Q: What surface of the target does the binder cover?

A: The target is a DUF4369 domain-containing protein from Flavobacterium, possibly just one domain of it. The binder, a nanobody, covers a patchwork of strands, loops and helices, where acidic side chains lie among aromatic and aliphatic ones. All structures and outcomes here come from computation, not from measurement.

Q: Numbering runs sequentially along each chain, with no antibody scheme. The target is: MKALKLQIILFLTILSFSVNAQQHLKLNFKRIDLTYYQTNGNQPKINVTVYAQINEYGIVTVHLNGNNGLKFYRYQLSNELTSQINSLMIGKKSLEKQLVKTKMDAGKHYAGTYNFIAFDNQELCFVEPYMSNAFNVIFNQLEDVILKQSEKAEIDNPKFEIREIEKRVLIEHKKSTYLPKIVQSPSIK

The starting nanobody is: QVQLVETGGGLVQAGGSLRLSCAASGSTSSIRSMGWFRQAPGKEREFVATILWRLGDTYYADSVKGRFTISRDNGKNMVYLQMHSLKPEDTAIYYCAATPFRPMVAEDEYAYWGQGTQVTVSS

Here is the predicted structure of the unmutated complex.
């Protein structure tokens, strides 16, 4: 009696989850990695502030290292955002086509915050002002999901290998000579 | 489409404190960071502080670190600049600014600007 009721509940739960998965639009690739990171610019050490992994079903798993300590979240992408990502990221070298500013601007000032994105054997370190408008419309929507910090979406530690992510990002960061240098505002002294 | 209004400027003696406020209205959903710039007479406008809208991370010019604190009110489109240990060199028009990007210190990256509020620090 109790074992049969538990089996029926588990089966209905699995069936409900399967039906929801069938209705959701998939990404055209297996995985997206997004990393928000900082560096001091003079001796580039990578400090990951946010890592998000997005699977092909649009499930977003977030590692957030913020002022209130480590927090972890799980979200679901909308069909609309999934479709926009799929439309933007068509074909080989789709990421590098979105990088529209490739020279350092001597007048630019950054607080040492950068982004890393990886998918489909493509990687890019970037800052939003150097990317196309089409990319930034989608990236801003992704950022809104990733940084939502909803208490209802909080999960236990997914145990991402943050040190390996830092190593991967550092390698790509060192190659990215187009990234703006960290500068301070002039002193008023 | 975004309007920024600063309040809280005025005259204060050296060593004193002042709190500036900035209210954002209009199409505020695009804002990712807000900050403060200042312009002293005869000088170029300079960066003071900025805050990430979602994360709350803060960045400061070296000349104000430890004396100024930028903050925001969750659920409201308000940003504050708490100023302590004010010096005559802090005398300037203070401008609130907003941008669709995460914290940028260069003023040409800020899309929206307030009209400014005067801060005068007397000797």
């Amino acid at each position: 009696m109790k074992a049969l009721k538990l089996q029926i509940i588990l089966f209905l739960t699995i069936l409900s989850f399967s039906v929801n998965a069938q209705q959701h639009l998939k990404l055209n690739f297996k995985r997206i990695d997004l990393t928000y990171y900082q560096t001091n610019g003079n001796q580039p050490k990578i400090n990951v502030t946010v890592y998000a992994q997005i699977n092909e079903y649009g499930i977003v798993t977030v590692h957030l290292n913020g002022n209130n300590g480590l927090k972890f979240y799980r979200y679901q992408l909308s069909n609309e955002l999934t479709s926009q990502i799929n439309s933007l990221m068509i074909g080989k070298k789709s990421l590098e086509k979105q990088l529209v500013k490739t020279k350092m601007d001597a007048g630019k000032h950054y607080a040492g915050t950068y982004n890393f994105i990886a998918f489909d054997n493509q990687e890019l370190c970037f800052v939003e002002p150097y990317m196309s408008n089409a990319f930034n419309v989608i990236f801003n929507q992704l950022e809104d999901v990733i940084l939502k910090q909803s208490e209802k979406a909080e999960i236990d530690n997914p145990k991402f290998e943050i040190r390996e992510i830092e190593k991967r990002v550092l390698i790509e960061h060192k190659k990215s000579t187009y990234l703006p240098k960290i500068v301070q505002s002039p002193s008023i002294k | 489409q975004v309007q920024l209004v600063e309040t809280g400027g005025g005259l204060v003696q050296a060593g004193g404190s002042l709190r500036l406020s900035c209210a954002a209205s209009g199409s505020t959903s695009s804002i990712r960071s807000m900050g403060w710039f200042r312009q002293a007479p005869g000088k170029e406008r300079e960066f003071v502080a900025t805050i990430l809208w979602r994360l709350g991370d803060t960045y400061y010019a070296d000349s104000v670190k430890g004396r100024f604190t930028i903050s925001r009110d969750n659920g409201k489109n308000m940003v504050y600049l708490q100023m302590h240990s004010l010096k005559p060199e802090d005398t300037a028009i203070y401008y609130c600014a907003a941008t669709p990007f995460r914290p940028m210190v260069a003023e040409d990256e800020y899309a929206y600007w307030g009209q400014g509020t005067q801060v005068t620090v007397s000797s």

What happens when binder arginine 102 goes to leucine?

A: Arg102, in CDR3, forms salt bridges with the target's Glu128 and Glu143, hydrogen-bonds to Asn115 and lies against Tyr36. Computed binding goes down with leucine. The variant has no reliable placement, probably because a hydrocarbon side chain cannot replace those polar bonds.

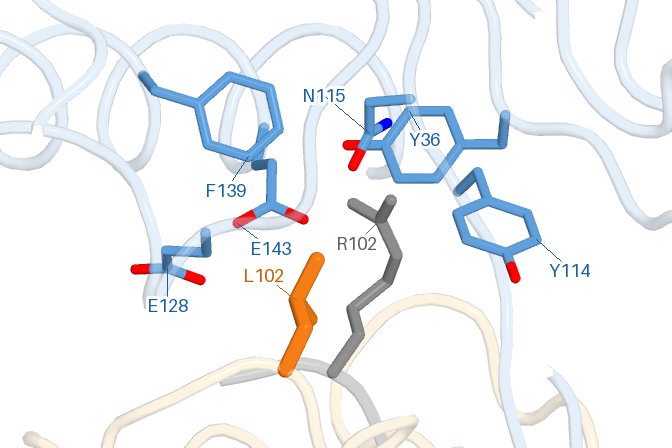
Arginine 102 to leucine near target Tyr36, Asn115, Glu128 and Glu143, with the old side chain gray, the new one orange and target residues blue. The close-ups each come from a single predicted structure, whose polar contacts are dashed; the text follows the consensus of the predictions, so the two can differ.

Q: And valine 105 to serine?

A: This CDR3 valine rests against the target's His109, and their backbones share a hydrogen bond. The variant is a poorer predicted binder, with an uncertain pose. Serine could keep the backbone bond, so valine's nonpolar contact may matter in this arrangement.

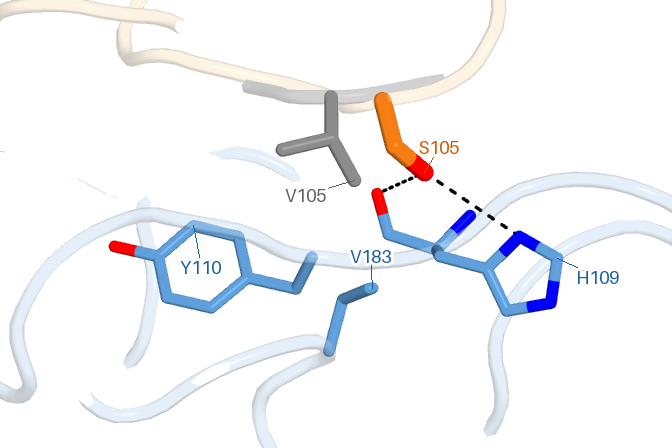
Valine 105 to serine beside target His109 and Tyr110.

Q: What about arginine 54 to leucine, tyrosine 59 to asparagine and aspartate 108 to alanine together?

A: In CDR2, Arg54 pairs with the target's Asp144 and contacts Leu147 and Gln149, while Tyr59 hydrogen-bonds to Gln38 and touches Ala111 and Thr113. In CDR3, Asp108 pairs with target Lys108. The predicted effect is negative, and no dependable pose emerges. Lost charge pairing is a plausible cause, but no mutation can be singled out.

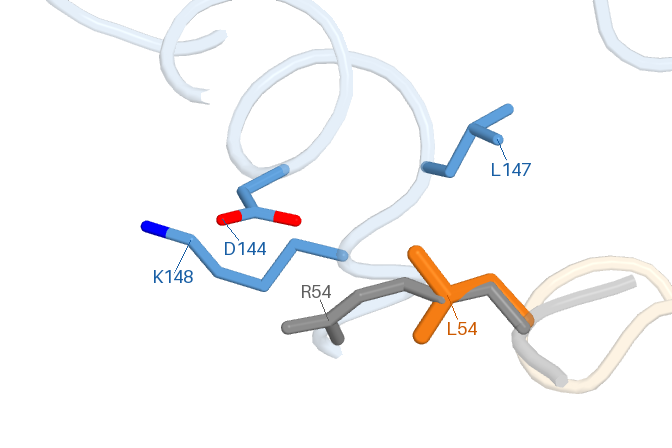
Arginine 54 to leucine near target Asp144 and Leu147.

Q: Suppose instead arginine 54 goes to histidine, tyrosine 59 to leucine and aspartate 108 to tryptophan?

A: The same salt bridges and tyrosine contacts are involved. Computed binding goes down sharply. The placement is again uncertain; the new side chains presumably cannot restore the charge pairs, and tryptophan adds bulk.

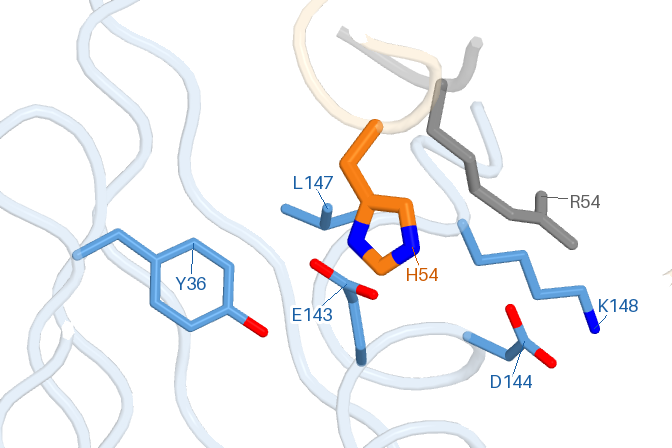
Arginine 54 to histidine, laid onto the earlier design's pose, near target Asp144 and Leu147.

Q: What comes of arginine 32 to threonine, aspartate 108 to arginine and glutamate 109 to asparagine?

A: Arg32, in CDR1, pairs with the target's Glu143 and Asp144 and hydrogen-bonds to Asn140's backbone. Binder Asp108 and Glu109 both pair with target Lys108, and Glu109 also touches Pro129. This is a much poorer predicted binder, without a trustworthy pose. Removing complementary charges and putting an arginine near a lysine could both contribute.

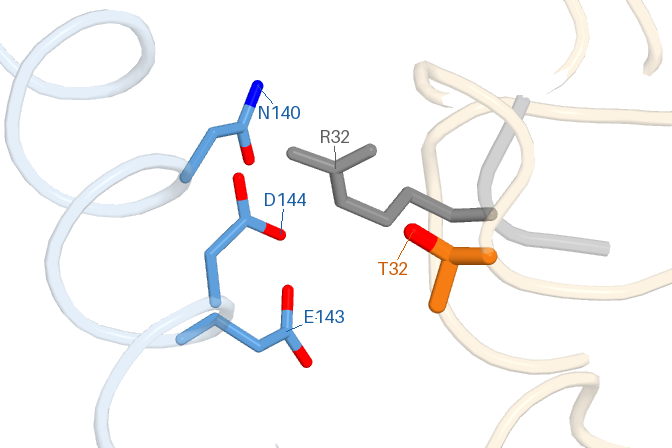
Arginine 32 to threonine near target Asn140, Glu143 and Asp144.

Q: How does proline 103 to serine fare?

A: Pro103, in CDR3, only grazes the target's Tyr110, Ala111 and Thr113. Computed binding goes up greatly, and this variant becomes the running best. The pose shifts, and Ser103 meets Val127 and hydrogen-bonds to Glu128 through both side chain and backbone. Binder Met104 gains a backbone bond with Thr113 and contact with Tyr114, while binder Tyr59 reaches Pro186. Serine offers a hydroxyl and a backbone NH, both absent from proline, which likely let the loop settle differently.

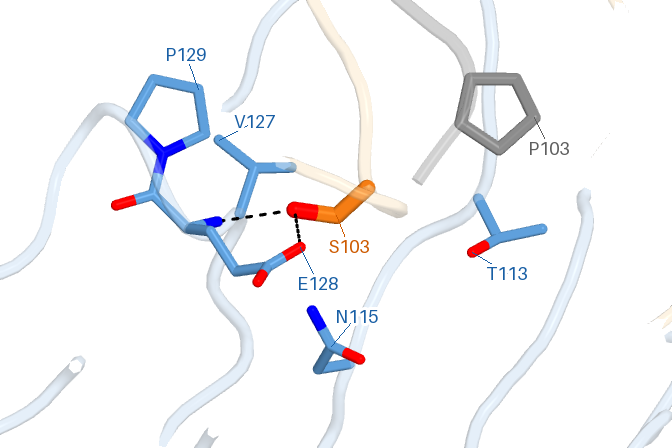
Proline 103 to serine, with the old binder laid onto the new pose, near target Val127 and Glu128.

Q: From there, what about serine 103 to phenylalanine, valine 105 to serine and glutamate 107 to aspartate?

A: Ser103 holds the target's Glu128, Val105 now shares a backbone bond with target Ala111, and Glu107 has no consistent contact. The predicted effect is strongly negative. No pose is convincing; losing the hydroxyl at 103 is one candidate cause among the combined changes.

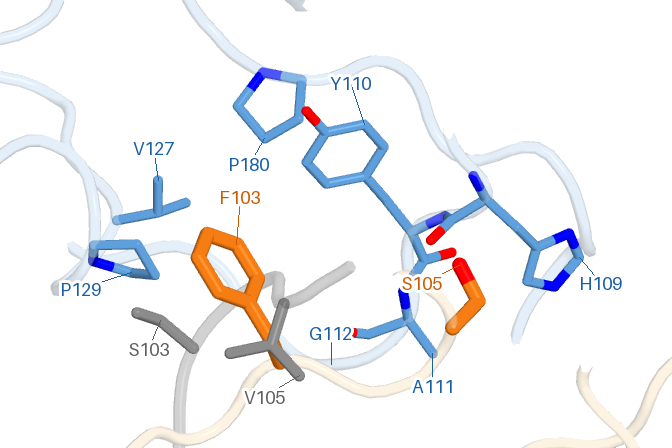
Serine 103 to phenylalanine and valine 105 to serine, laid onto the earlier design's pose, near target Ala111, Val127 and Pro129.

Q: And aspartate 108 to glutamate?

A: In the running best, Asp108 makes no lasting target contact. Computed binding is essentially unchanged, so aspartate stays. Glutamate reaches the target's Lys101 but also approaches the like-charged Asp105, and binder Arg32 loses its packing with Asn140. The gain and the costs may cancel.

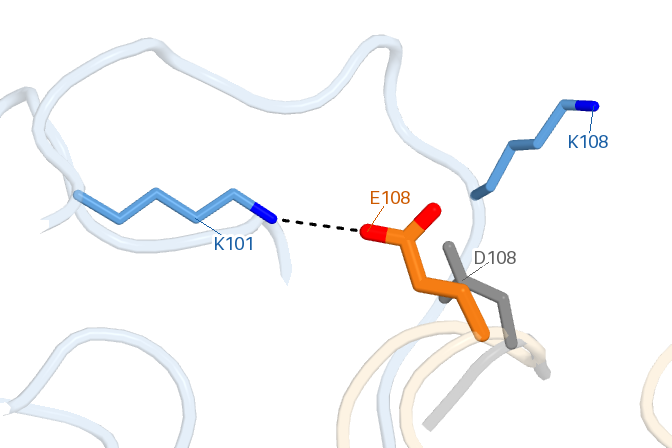
Aspartate 108 to glutamate near target Lys101 and Lys108.

Q: What does serine 103 to phenylalanine do alone?

A: Ser103 sits by the target's Val127, bonded to Glu128. The variant is a far poorer predicted binder. The pose moves, the ring lies against Tyr110, Ala111 and Pro129, and binder Met104 loses its backbone bond with Thr113. Nonpolar contact apparently cannot replace serine's hydrogen bonds.

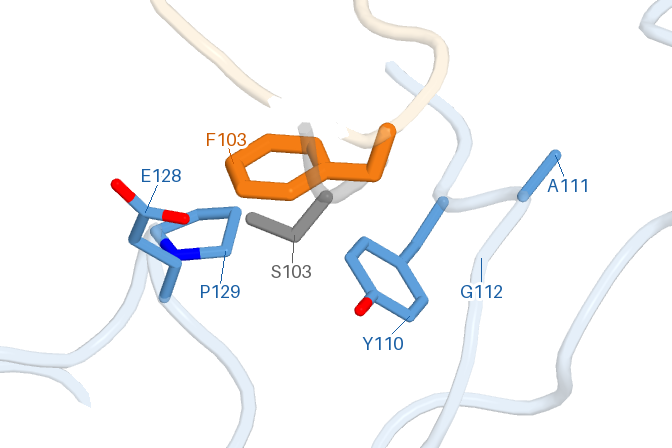
Serine 103 to phenylalanine, with the old binder laid onto the new pose, near target Tyr110, Ala111 and Pro129.

Q: What about leucine 55 to phenylalanine?

A: Leu55, in CDR2, nestles among the target's Val50, Leu64 and Leu147. Computed binding goes down steeply. Phenylalanine keeps Val50 and Leu64 but loses Leu147, and binder Arg32 and Tyr59 lose packing with Asn140 and Pro186, respectively. This hydrophobic patch seems to fit leucine's shape better than a rigid ring.

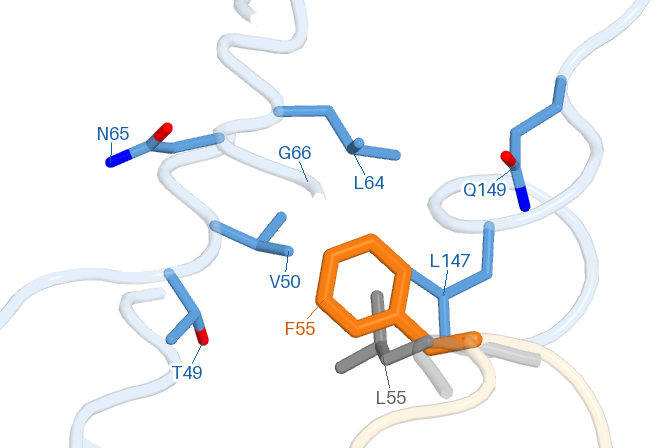
Leucine 55 to phenylalanine among target Val50, Leu64 and Leu147.

Q: Take glycine 56 to histidine, arginine 102 to lysine and glutamate 109 to arginine. What follows?

A: Gly56's backbone bonds to the target's Asn67, and Glu109 touches Pro129. Arg102 engages Tyr36, Thr113, Asn115, Glu128 and Glu143. The predicted effect is negative, and large. His56 contacts Asn67 without that bond, and Arg109 merely brushes the target. Lys102 pairs with both glutamates but loses Thr113, and binder Ser103 loses backbone-mediated bonds with Glu128. Despite some new packing elsewhere, the thinner hydrogen-bond network may explain the result, though the mutations cannot be separated.

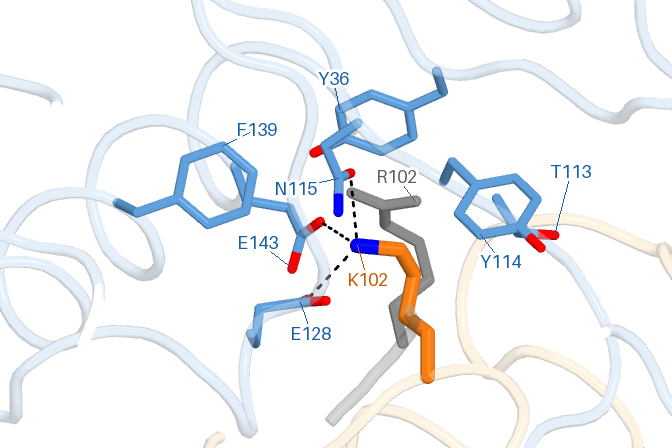
Arginine 102 to lysine near target Tyr36, Thr113, Asn115, Glu128 and Glu143.

Q: And aspartate 57 to phenylalanine, tyrosine 59 to phenylalanine and valine 105 to serine?

A: Asp57 and Tyr59 both hydrogen-bond to the target's Gln38. Tyr59 also contacts Ala111, Gly112 and Pro186, while Val105 bonds to Ala111 through its backbone. The result is a better predicted binder and the new running best. Phe57 lies against Thr49, Gly66 and Asn67, Phe59 stays on Ala111 and Gly112, and Ser105 keeps the backbone bond. Added aromatic packing may outweigh the lost Gln38 bonds, but the credit belongs to the set. Serine 105, unfavorable alone in the starting design, may be tolerable now that this position contributes through its backbone.

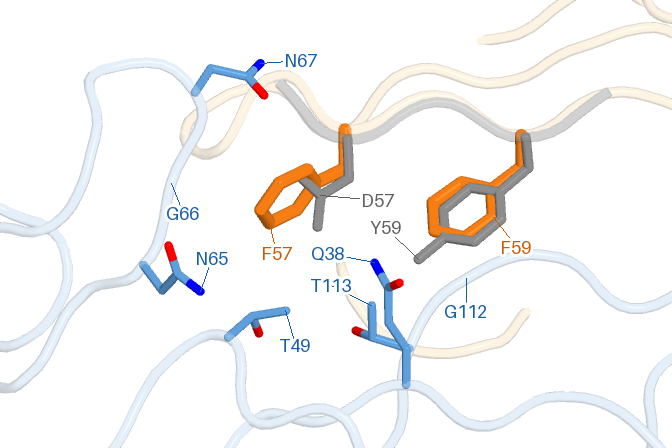
Tyrosine 59 to phenylalanine and aspartate 57 to phenylalanine near target Gln38, Thr49, Gly66, Asn67 and Gly112.

Q: On that design, what does phenylalanine 101 to leucine do?

A: Phe101, in CDR3, covers the target's Glu128 and Pro129. Computed binding goes down a long way. Leucine touches only Glu128, while binder Ser103 loses a hydrogen bond to Asn115 and binder Ala106 loses contact with target Lys108. The broad ring against proline probably steadies the loop.

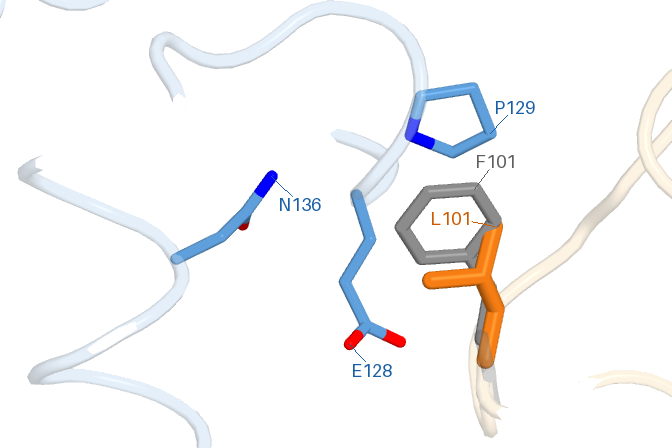
Phenylalanine 101 to leucine beside target Glu128 and Pro129.

Q: What about leucine 55 to valine, glycine 56 to alanine and arginine 102 to tyrosine?

A: Leu55 fills the target's hydrophobic patch, its backbone and Gly56's bond to Asn67, and Arg102 holds its polar network and Glu143 salt bridge. This makes a much poorer predicted binder, with no credible pose. Shorter reach at 55, less backbone freedom at 56 and lost charge at 102 could each be responsible.

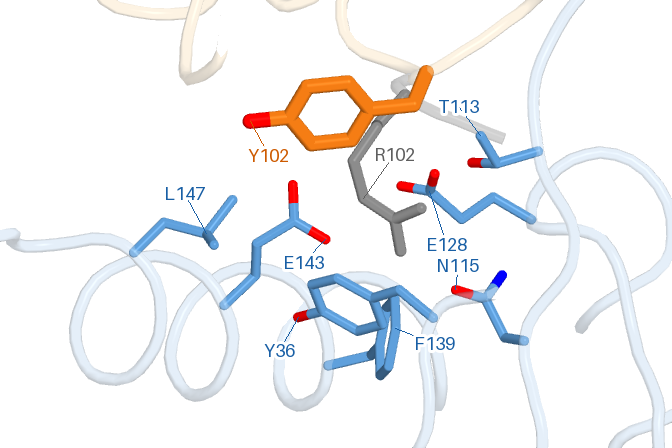
Arginine 102 to tyrosine, laid onto the earlier design's pose, near target Tyr36, Asn115, Glu128 and Glu143.

Q: And serine 103 to glycine?

A: Here Ser103 hydrogen-bonds to the target's Asn115 and Glu128 and touches Val127. The predicted effect is heavily negative. Glycine makes only a backbone bond to Thr113, and despite gains elsewhere, binder Met104 loses contact with Ala111 and Gly112. Since glycine also has a backbone NH, serine's advantage over proline likely depends on its hydroxyl.

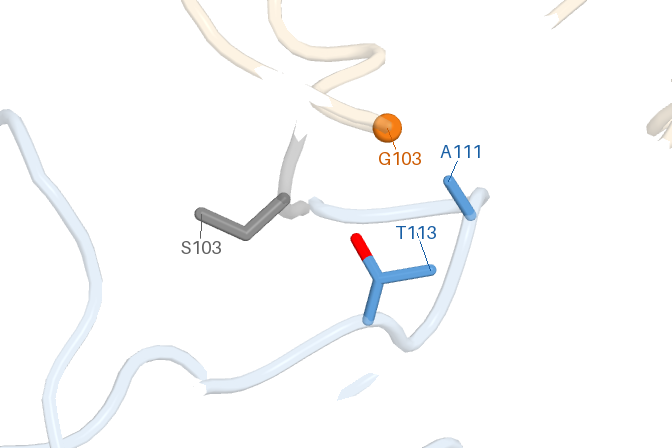
Serine 103 to glycine, with the old binder laid onto the new pose, near target Ala111 and Thr113.

Q: Which design is best overall?

A: It carries proline 103 to serine, aspartate 57 to phenylalanine, tyrosine 59 to phenylalanine and valine 105 to serine. It is a far better predicted binder than the start, with a confidently modelled interface. Its sequence is: QVQLVETGGGLVQAGGSLRLSCAASGSTSSIRSMGWFRQAPGKEREFVATILWRLGFTFYADSVKGRFTISRDNGKNMVYLQMHSLKPEDTAIYYCAATPFRSMSAEDEYAYWGQGTQVTVSS

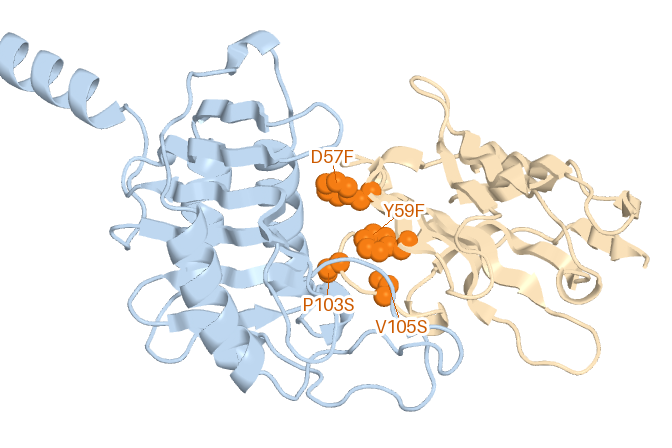
The whole final complex, with the target pale blue, the binder pale orange and side chains that differ from the start as orange spheres.

Q: What does this target want from a binder?

A: In CDR3, the predictions favor an aromatic ring at 101 against the target's Pro129, arginine at 102 reaching Glu143, and serine at 103 bonding to Glu128 and Asn115. Binder Met104, never varied, adds broad packing, and the backbone at 104 and 105 pairs with the target's loop.

In CDR2, they favor leucine at 55 for the hydrophobic patch and, as part of a combined change, phenylalanines at 57 and 59. Binder Arg32 and Arg54, facing target Asp144, and Gly56, by Asn67, look worth keeping, though they change only alongside other mutations. Position 108 accepts either acidic residue.

The predictions argue against leucine at 101 or 102, phenylalanine at 55, proline, glycine or phenylalanine at 103, and stripping positive charge from the side that faces the target's acidic helix.